# Designing a minibinder against a Vulgatibacter DUF2203 protein

The site on this DUF2203 domain-containing protein from Vulgatibacter posed a problem of mixed chemistry. Methionines, leucines and isoleucines lay among charged side chains and exposed backbone, so a binder had to cover a greasy surface while accommodating its polar neighbours.

Target sequence: MRYFSIEEANRMVPFLQQTFERIRFRSMELARAGMLLSQQGDRSLPGTPIPEDLADGHRRLRLRRDHLLSKIQEAIDNLTEVGVVVKRGDGLVDFPSRRGDRQVMLCWSFGEPAVDHWHELDDDFEGRQAILRPASFQRAYVN

Starting design: MTDDEFNKKVLEYAKEYQRLVLNGESTDELLDKMEEEFKDFPGKAAYAINYTIAISLIDLFIEKRR

Backbone model:
Amino acid sequence: MRYFSIEEANRMVPFLQQTFERIRFRSMELARAGMLLSQQGDRSLPGTPIPEDLADGHRRLRLRRDHLLSKIQEAIDNLTEVGVVVKRGDGLVDFPSRRGDRQVMLCWSFGEPAVDHWHELDDDFEGRQAILRPASFQRAYVN
Amino acid sequence: MTDDEFNKKVLEYAKEYQRLVLNGESTDELLDKMEEEFKDFPGKAAYAINYTIAISLIDLFIEKRR
């Protein structure tokens, strides 16, 4: 498990903002593609095998929907690979960190200009607390 | 309905959609319920249904990664 300092987490905020702006945009496009498929009577889920007898336009909508979801999934995987814990697709993330010798989570939600909240491992977004003493977190106290 | 109220209702339906899909259950009754819920918002029912599906699939992917 990778631990983030408050400074390391905050350096990621511009990248996280951009990433979740793209996920939101692609989610809206995914919904529009699904709406167009629904107008053709198609209630299939993304990834459902595409019948060979679909008209070309219908087939292209299926492929577009599959592609959009794949790009969203890829973006989430990239964040996971660098050690960010993605909690929700609308942009709730945790960064594993330490407060003193205790493991905690730094918490950020899409739209927030900085990482300025934290919570205990057993808590979530609703139980998060403002960071009042940054020096008590990782990097201010080398163990 | 405000954008915040709309998004909140969509998220509630997305959680139920996830549960049904994970259990291998039909989503038809849920989709019909969503059409009724959003019937008074011109042009929104089909979009809301498909946005709910999109949100559910993304959050299912996130849960699978854990």

The 66-residue starting design, which served as the first working design, laid its third helix along the site, while its second helix offered acidic residues to the target's Arg43. All structures and binding changes described here were computed, not measured. Mutations always refer to the binder.

## Trial 1: Y47W, Y51F, F61P

Y47W, Y51F and F61P together amounted to a large downgrade in predicted binding. In the third helix, Tyr47 and Tyr51 had rested on the target's Ala31, Tyr51 also on Ser27, and Phe61 on Gln73, Ile76 and Asp77. The variant could not be placed reliably. Proline may have disrupted the helix, but its effect was not isolated.

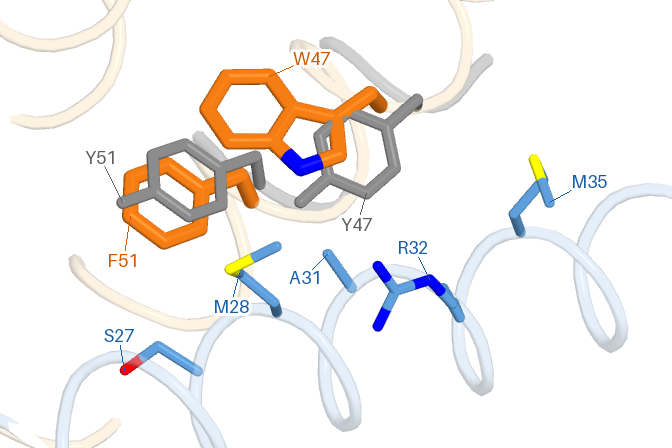
Y47W and Y51F are overlaid on the earlier pose near target Ser27, Ala31 and Met35, with old side chains gray, new ones orange and target residues blue. Here and below, any dashes link polar atoms that lie close in one sampled model; only those that persist from model to model count as bonds in the text.

## Trial 2: N50Q, Y51F, F61K

In silico, the affinity of the N50Q, Y51F and F61K variant fell far below the working design's. Asn50 had fitted against the target's Ala31, Gly34 and Met35, where a longer glutamine might be crowded. With Tyr51's hydroxyl and Phe61's ring also gone, and no dependable pose, the cause stayed open.

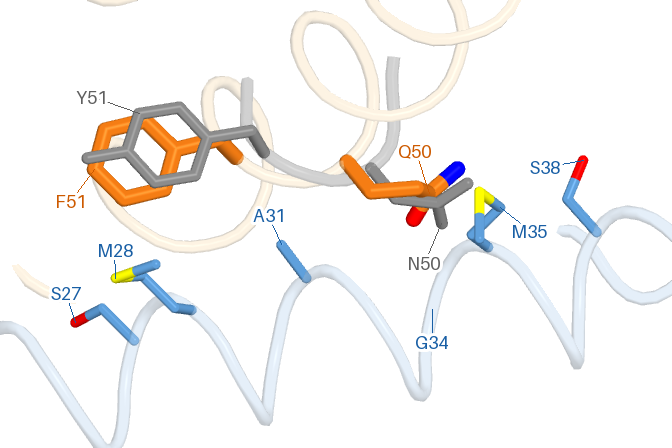
N50Q and Y51F are shown with target Ser27, Ala31, Gly34 and Met35.

## Trial 3: L11S, Y51V, F61Q

With L11S, Y51V and F61Q, the binder's predicted affinity dropped. Position 11, in the first helix, had no stable contact before or after. Val51 only grazed the target's Ala31, which Tyr47 no longer touched. Gln61 hydrogen-bonded to the target's Gln73 but gave up Ile76 and Asp77. The new bond apparently could not offset the lost packing.

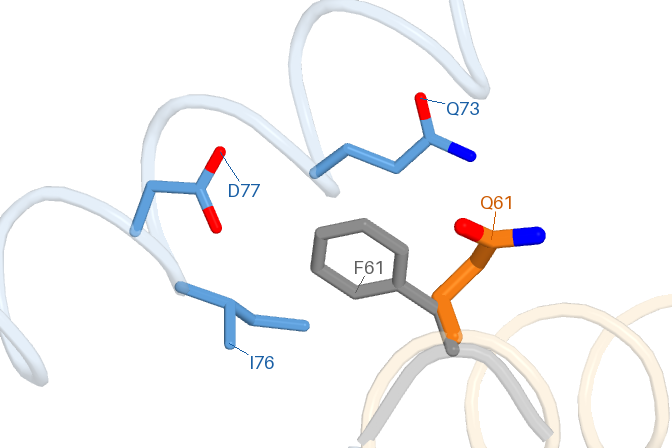
F61Q is shown with target Gln73, Ile76 and Asp77.

## Trial 4: I62L

In this binder, I62L sharply reduced predicted binding. Ile62 had nestled between the target's helical Ile76 and strand residues Val86, Lys87 and Arg88, whereas the leucine variant found no convincing pose. The two side chains are equally large and similarly hydrophobic, which suggested that this niche depended on isoleucine's branching close to the backbone.

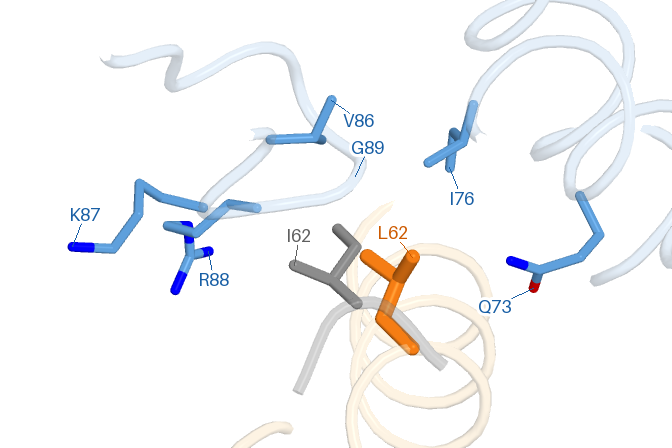
I62L is shown with target Ile76, Val86, Lys87 and Arg88.

## Trial 5: D59E, I62T, R65M

The combination of D59E, I62T and R65M was a major setback for modelled binding. Asp59 had hydrogen-bonded to the backbone of the target's Gly89, and Arg65 had formed a salt bridge with Asp77. The mutations lengthened the first, uncharged the second and made position 62 smaller and more polar. Any of these could explain why no trustworthy pose emerged.

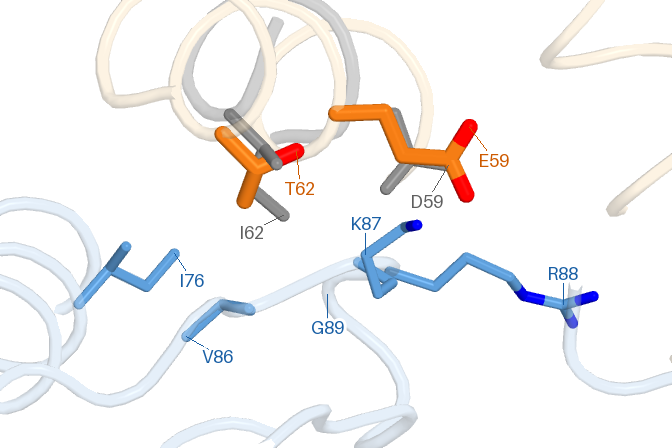
I62T and D59E are shown with target Ile76, Val86, Arg88 and Gly89.

## Trial 6: R66I

The computed affinity of the R66I variant was on par with the working design, which was kept. The terminal Arg66 had hydrogen-bonded to the backbone of the target's Lys87 while sitting near its positive charge. Ile66 made no lasting contact, so losing a bond and relieving a repulsion may have cancelled out. Salt bridges from binder Asp32 to target Arg43 and binder Arg65 to target Asp77 also vanished.

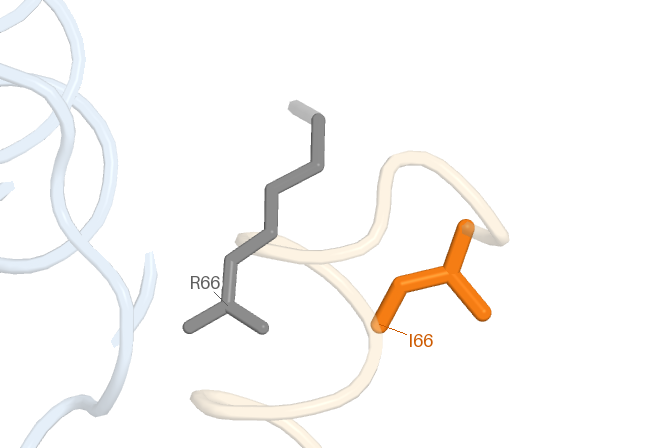
R66I is shown with the old binder overlaid on the new pose and no target residue near enough to draw.

## Trial 7: F61K

When the binder carried F61K alone, its predicted affinity fell steeply. Lysine might in principle have paired with the target's Asp77, but no reliable pose appeared. A flexible, charged chain was probably a poor substitute for a ring covering Ile76. This mutation was thus sufficient for a loss like that in trial 2.

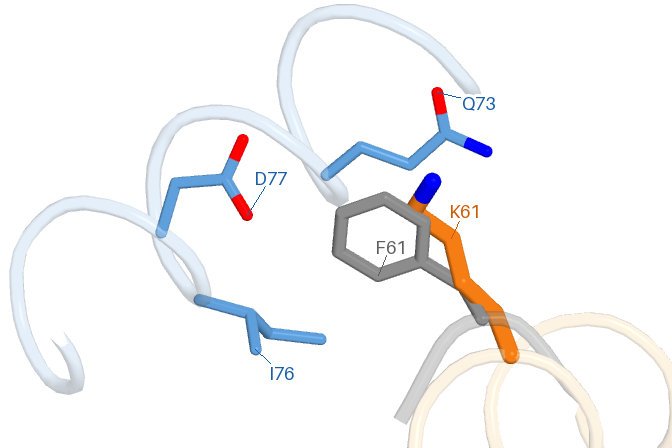
F61K is shown with target Gln73, Ile76 and Asp77.

## Trial 8: F61N

F61N weakened this binder's modelled binding. Asn61 merely brushed the target's Leu69 and Gln73, losing phenylalanine's contacts with Ile76 and Asp77. Like the glutamine in trial 3, the amide seemed to lack the broad nonpolar face this patch needed.

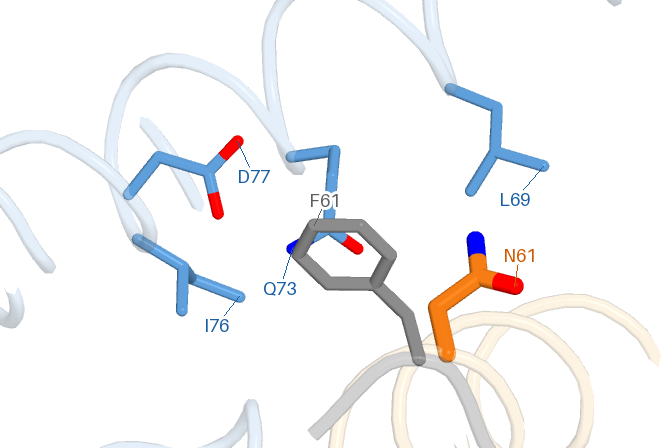
F61N is shown with target Leu69, Gln73, Ile76 and Asp77.

## Trial 9: F61Y

F61Y counted as an upgrade to predicted binding and entered the working design. Tyr61 kept the packing on the target's Gln73, Ile76 and Asp77 and added a hydrogen bond to Asp77. The likely advantage was gaining a polar partner without surrendering the ring. This came despite binder Lys15 approaching the like-charged target Arg88, Asp32 losing target Arg43, and Asn50 leaving target Met35.

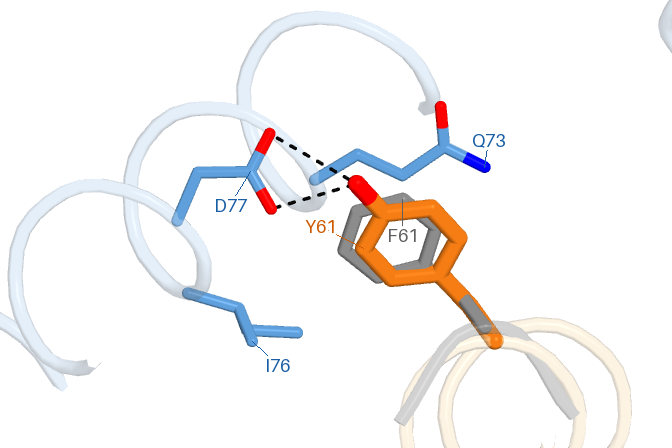
F61Y is shown with target Gln73, Ile76 and Asp77.

## Trial 10: P42S

In silico, the P42S variant's affinity declined relative to the new working design. Neither residue, at the start of the third helix, held a steady target contact. Elsewhere, Tyr51 lost the target's Ser27 and Met28, while Tyr17 settled on Leu45, and Leu31 and Asp32 engaged Arg43. Proline may have helped position the helix, though the contacts gave no clear explanation.

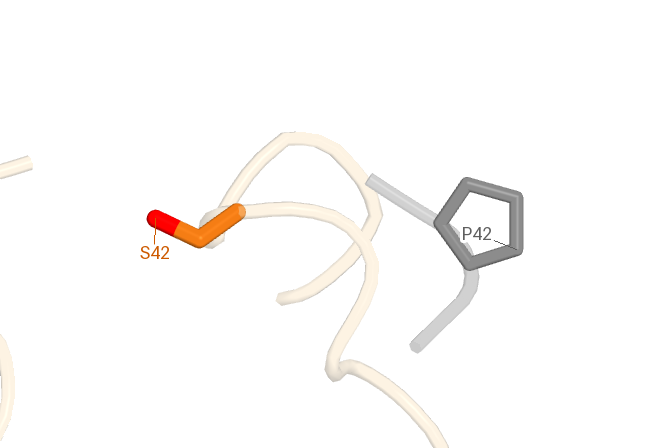
P42S is shown with the old binder overlaid on the new pose and no target residue within drawing range.

## Trial 11: Y47E

With Y47E in place, the binder's expected affinity went down. Tyr47 had covered the target's Ala31, while Glu47 only skimmed Met35. New packing of binder Asn50 on target Met35 and binder Ala54 on target Ala31 did not compensate. A carboxylate probably suited this largely nonpolar patch poorly.

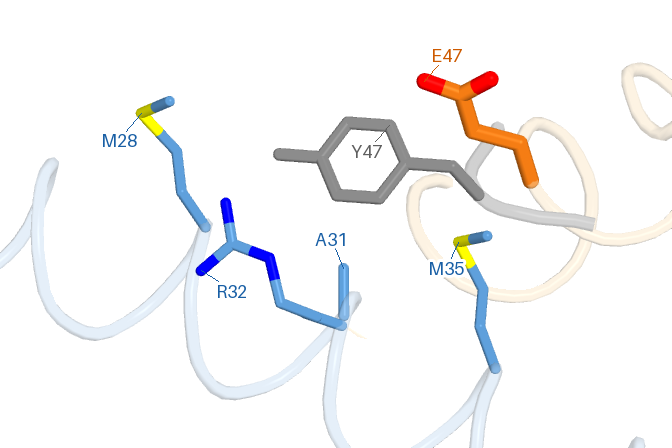
Y47E is shown with target Met28, Ala31, Arg32 and Met35.

## Trial 12: Y17M, Y47M, N50V

Here, Y17M, Y47M and N50V greatly reduced computed binding. Tyr17, in the first helix, had lightly touched the target's Leu45, Tyr47 had lain on Ala31, and Asn50 on Ala31 and Gly34. The variant had no credible pose, suggesting that hydrophobic replacements were not enough, although no single mutation could be blamed.

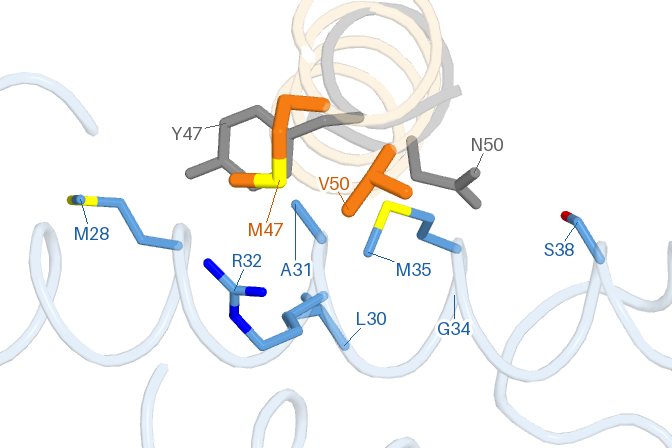
N50V and Y47M are overlaid on the earlier pose near target Ala31, Gly34 and Met35.

## Trial 13: A54W, L57G, I58S

A54W, L57G and I58S made for a severe downgrade in predicted binding. The original residues, midway along the third helix, had met the target's Leu30, Pro46 and Ile72 respectively. No secure placement remained. Tryptophan could have crowded the interface, while glycine and serine removed hydrophobic surface and may have loosened the helix.

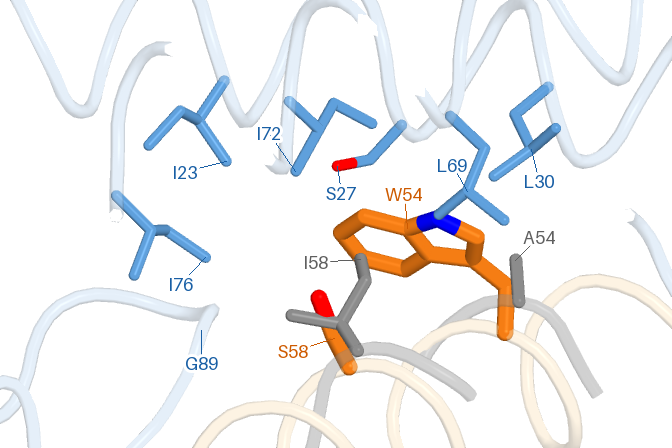
A54W and I58S are shown with target Leu30, Leu69, Ile72 and Ile76.

## Trial 14: L11Y, Y47F, N50D

The modelled affinity of the L11Y, Y47F and N50D variant lay far below the working design's. Yet Tyr11 packed on the target's Arg88, which leucine had only grazed, Phe47 added Met28, and Asp50 added Met35. Tyr51 did lose the target's Met28, but the contacts hardly explained so large a drop. Partly burying a charge at position 50 was one possible cost.

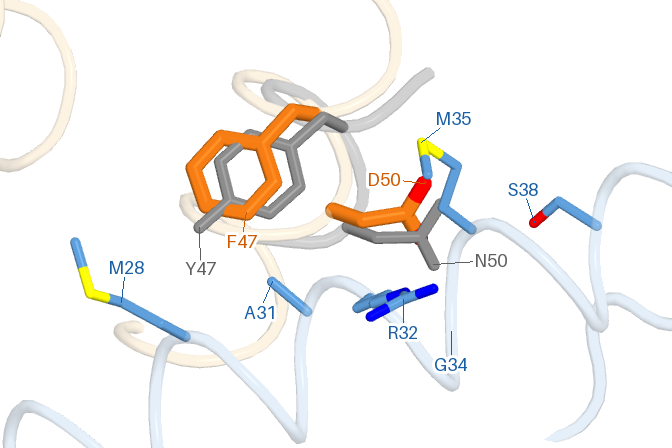
N50D and Y47F are shown with target Met28, Ala31, Gly34 and Met35.

## Trial 15: Y17I, A46R, I58V

Once the binder carried Y17I, A46R and I58V, its predicted affinity plunged. Ile17 lost tyrosine's faint touch on the target's Leu45, Arg46 kept alanine's contact with Met35 and added Gln39, and Val58 still met Ile72. Binder Asp32 also regained target Arg43. These modest shifts left the loss unexplained, though valine may have filled its space less well.

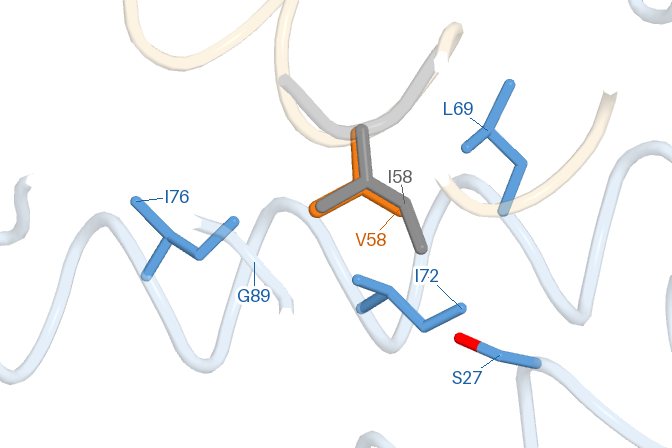
I58V is shown with target Leu69, Ile72 and Ile76.

## Trial 16: L31I, I55L, R65K

In this binder, L31I, I55L and R65K boosted predicted binding, and all three were carried forward. Ile31 in the second helix and Leu55 in the third lightly touched the target's Arg43 and Ser27 respectively, where their predecessors had no steady contact. Lys65 preserved arginine's salt bridge to the target's Asp77 and its packing on Thr80. Elsewhere, binder Glu35 bridged to target Arg43, Leu11 packed on target Asp90, and Asp59 on target Arg88. The gain may have reflected a subtle reseating, with no mutation individually credited.

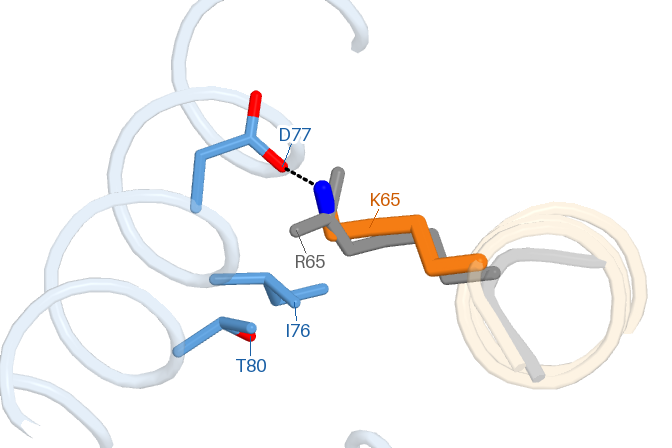
R65K is shown with target Ile76, Asp77 and Thr80.

## The final design

The best design came from trial 16 and combined L31I, I55L, F61Y and R65K. Its interface was modelled confidently, and its predicted binding far exceeded the starting design's.

Final sequence: MTDDEFNKKVLEYAKEYQRLVLNGESTDELIDKMEEEFKDFPGKAAYAINYTIALSLIDLYIEKKR

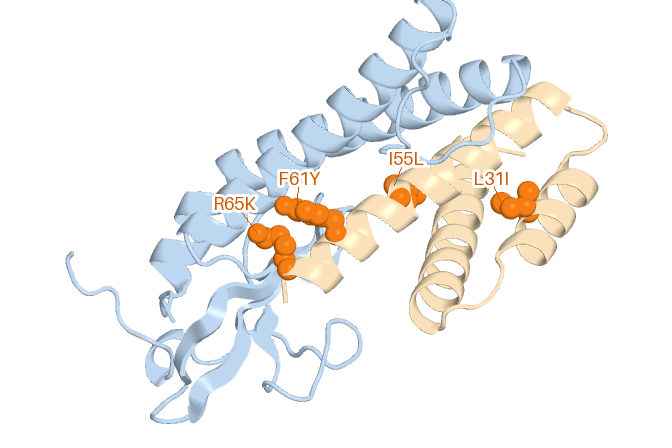
The final complex is shown with the target pale blue, the binder pale orange and the mutated side chains as orange spheres.

## What this target wants from a binder

The predictions favored a closely fitted third helix, with the clearest preferences around the target's Ile76. Binder position 61 did best with tyrosine, whose ring covered that residue while its hydroxyl could bond to Asp77. Position 62 preferred isoleucine even over leucine. At the target's Ala31, binder Tyr47 outperformed glutamate.

The best model also placed binder Ala46, Asn50 and Tyr51 along that same target helix, and the nonpolar Ala54, Leu57 and Ile58 against target Leu30, Pro46 and Ile72. These were changed only in combinations, so their individual requirements remained uncertain. Complementary charges bordered the core, pairing binder Glu35, Asp59 and Lys65 with target Arg43, Arg88 and Asp77 respectively. Binder Arg66 appeared dispensable.

The predictions argued against lysine or amides at position 61, a negative charge at 47, and serine in place of Pro42. They favored adding polar contacts where the existing hydrophobic fit stayed intact.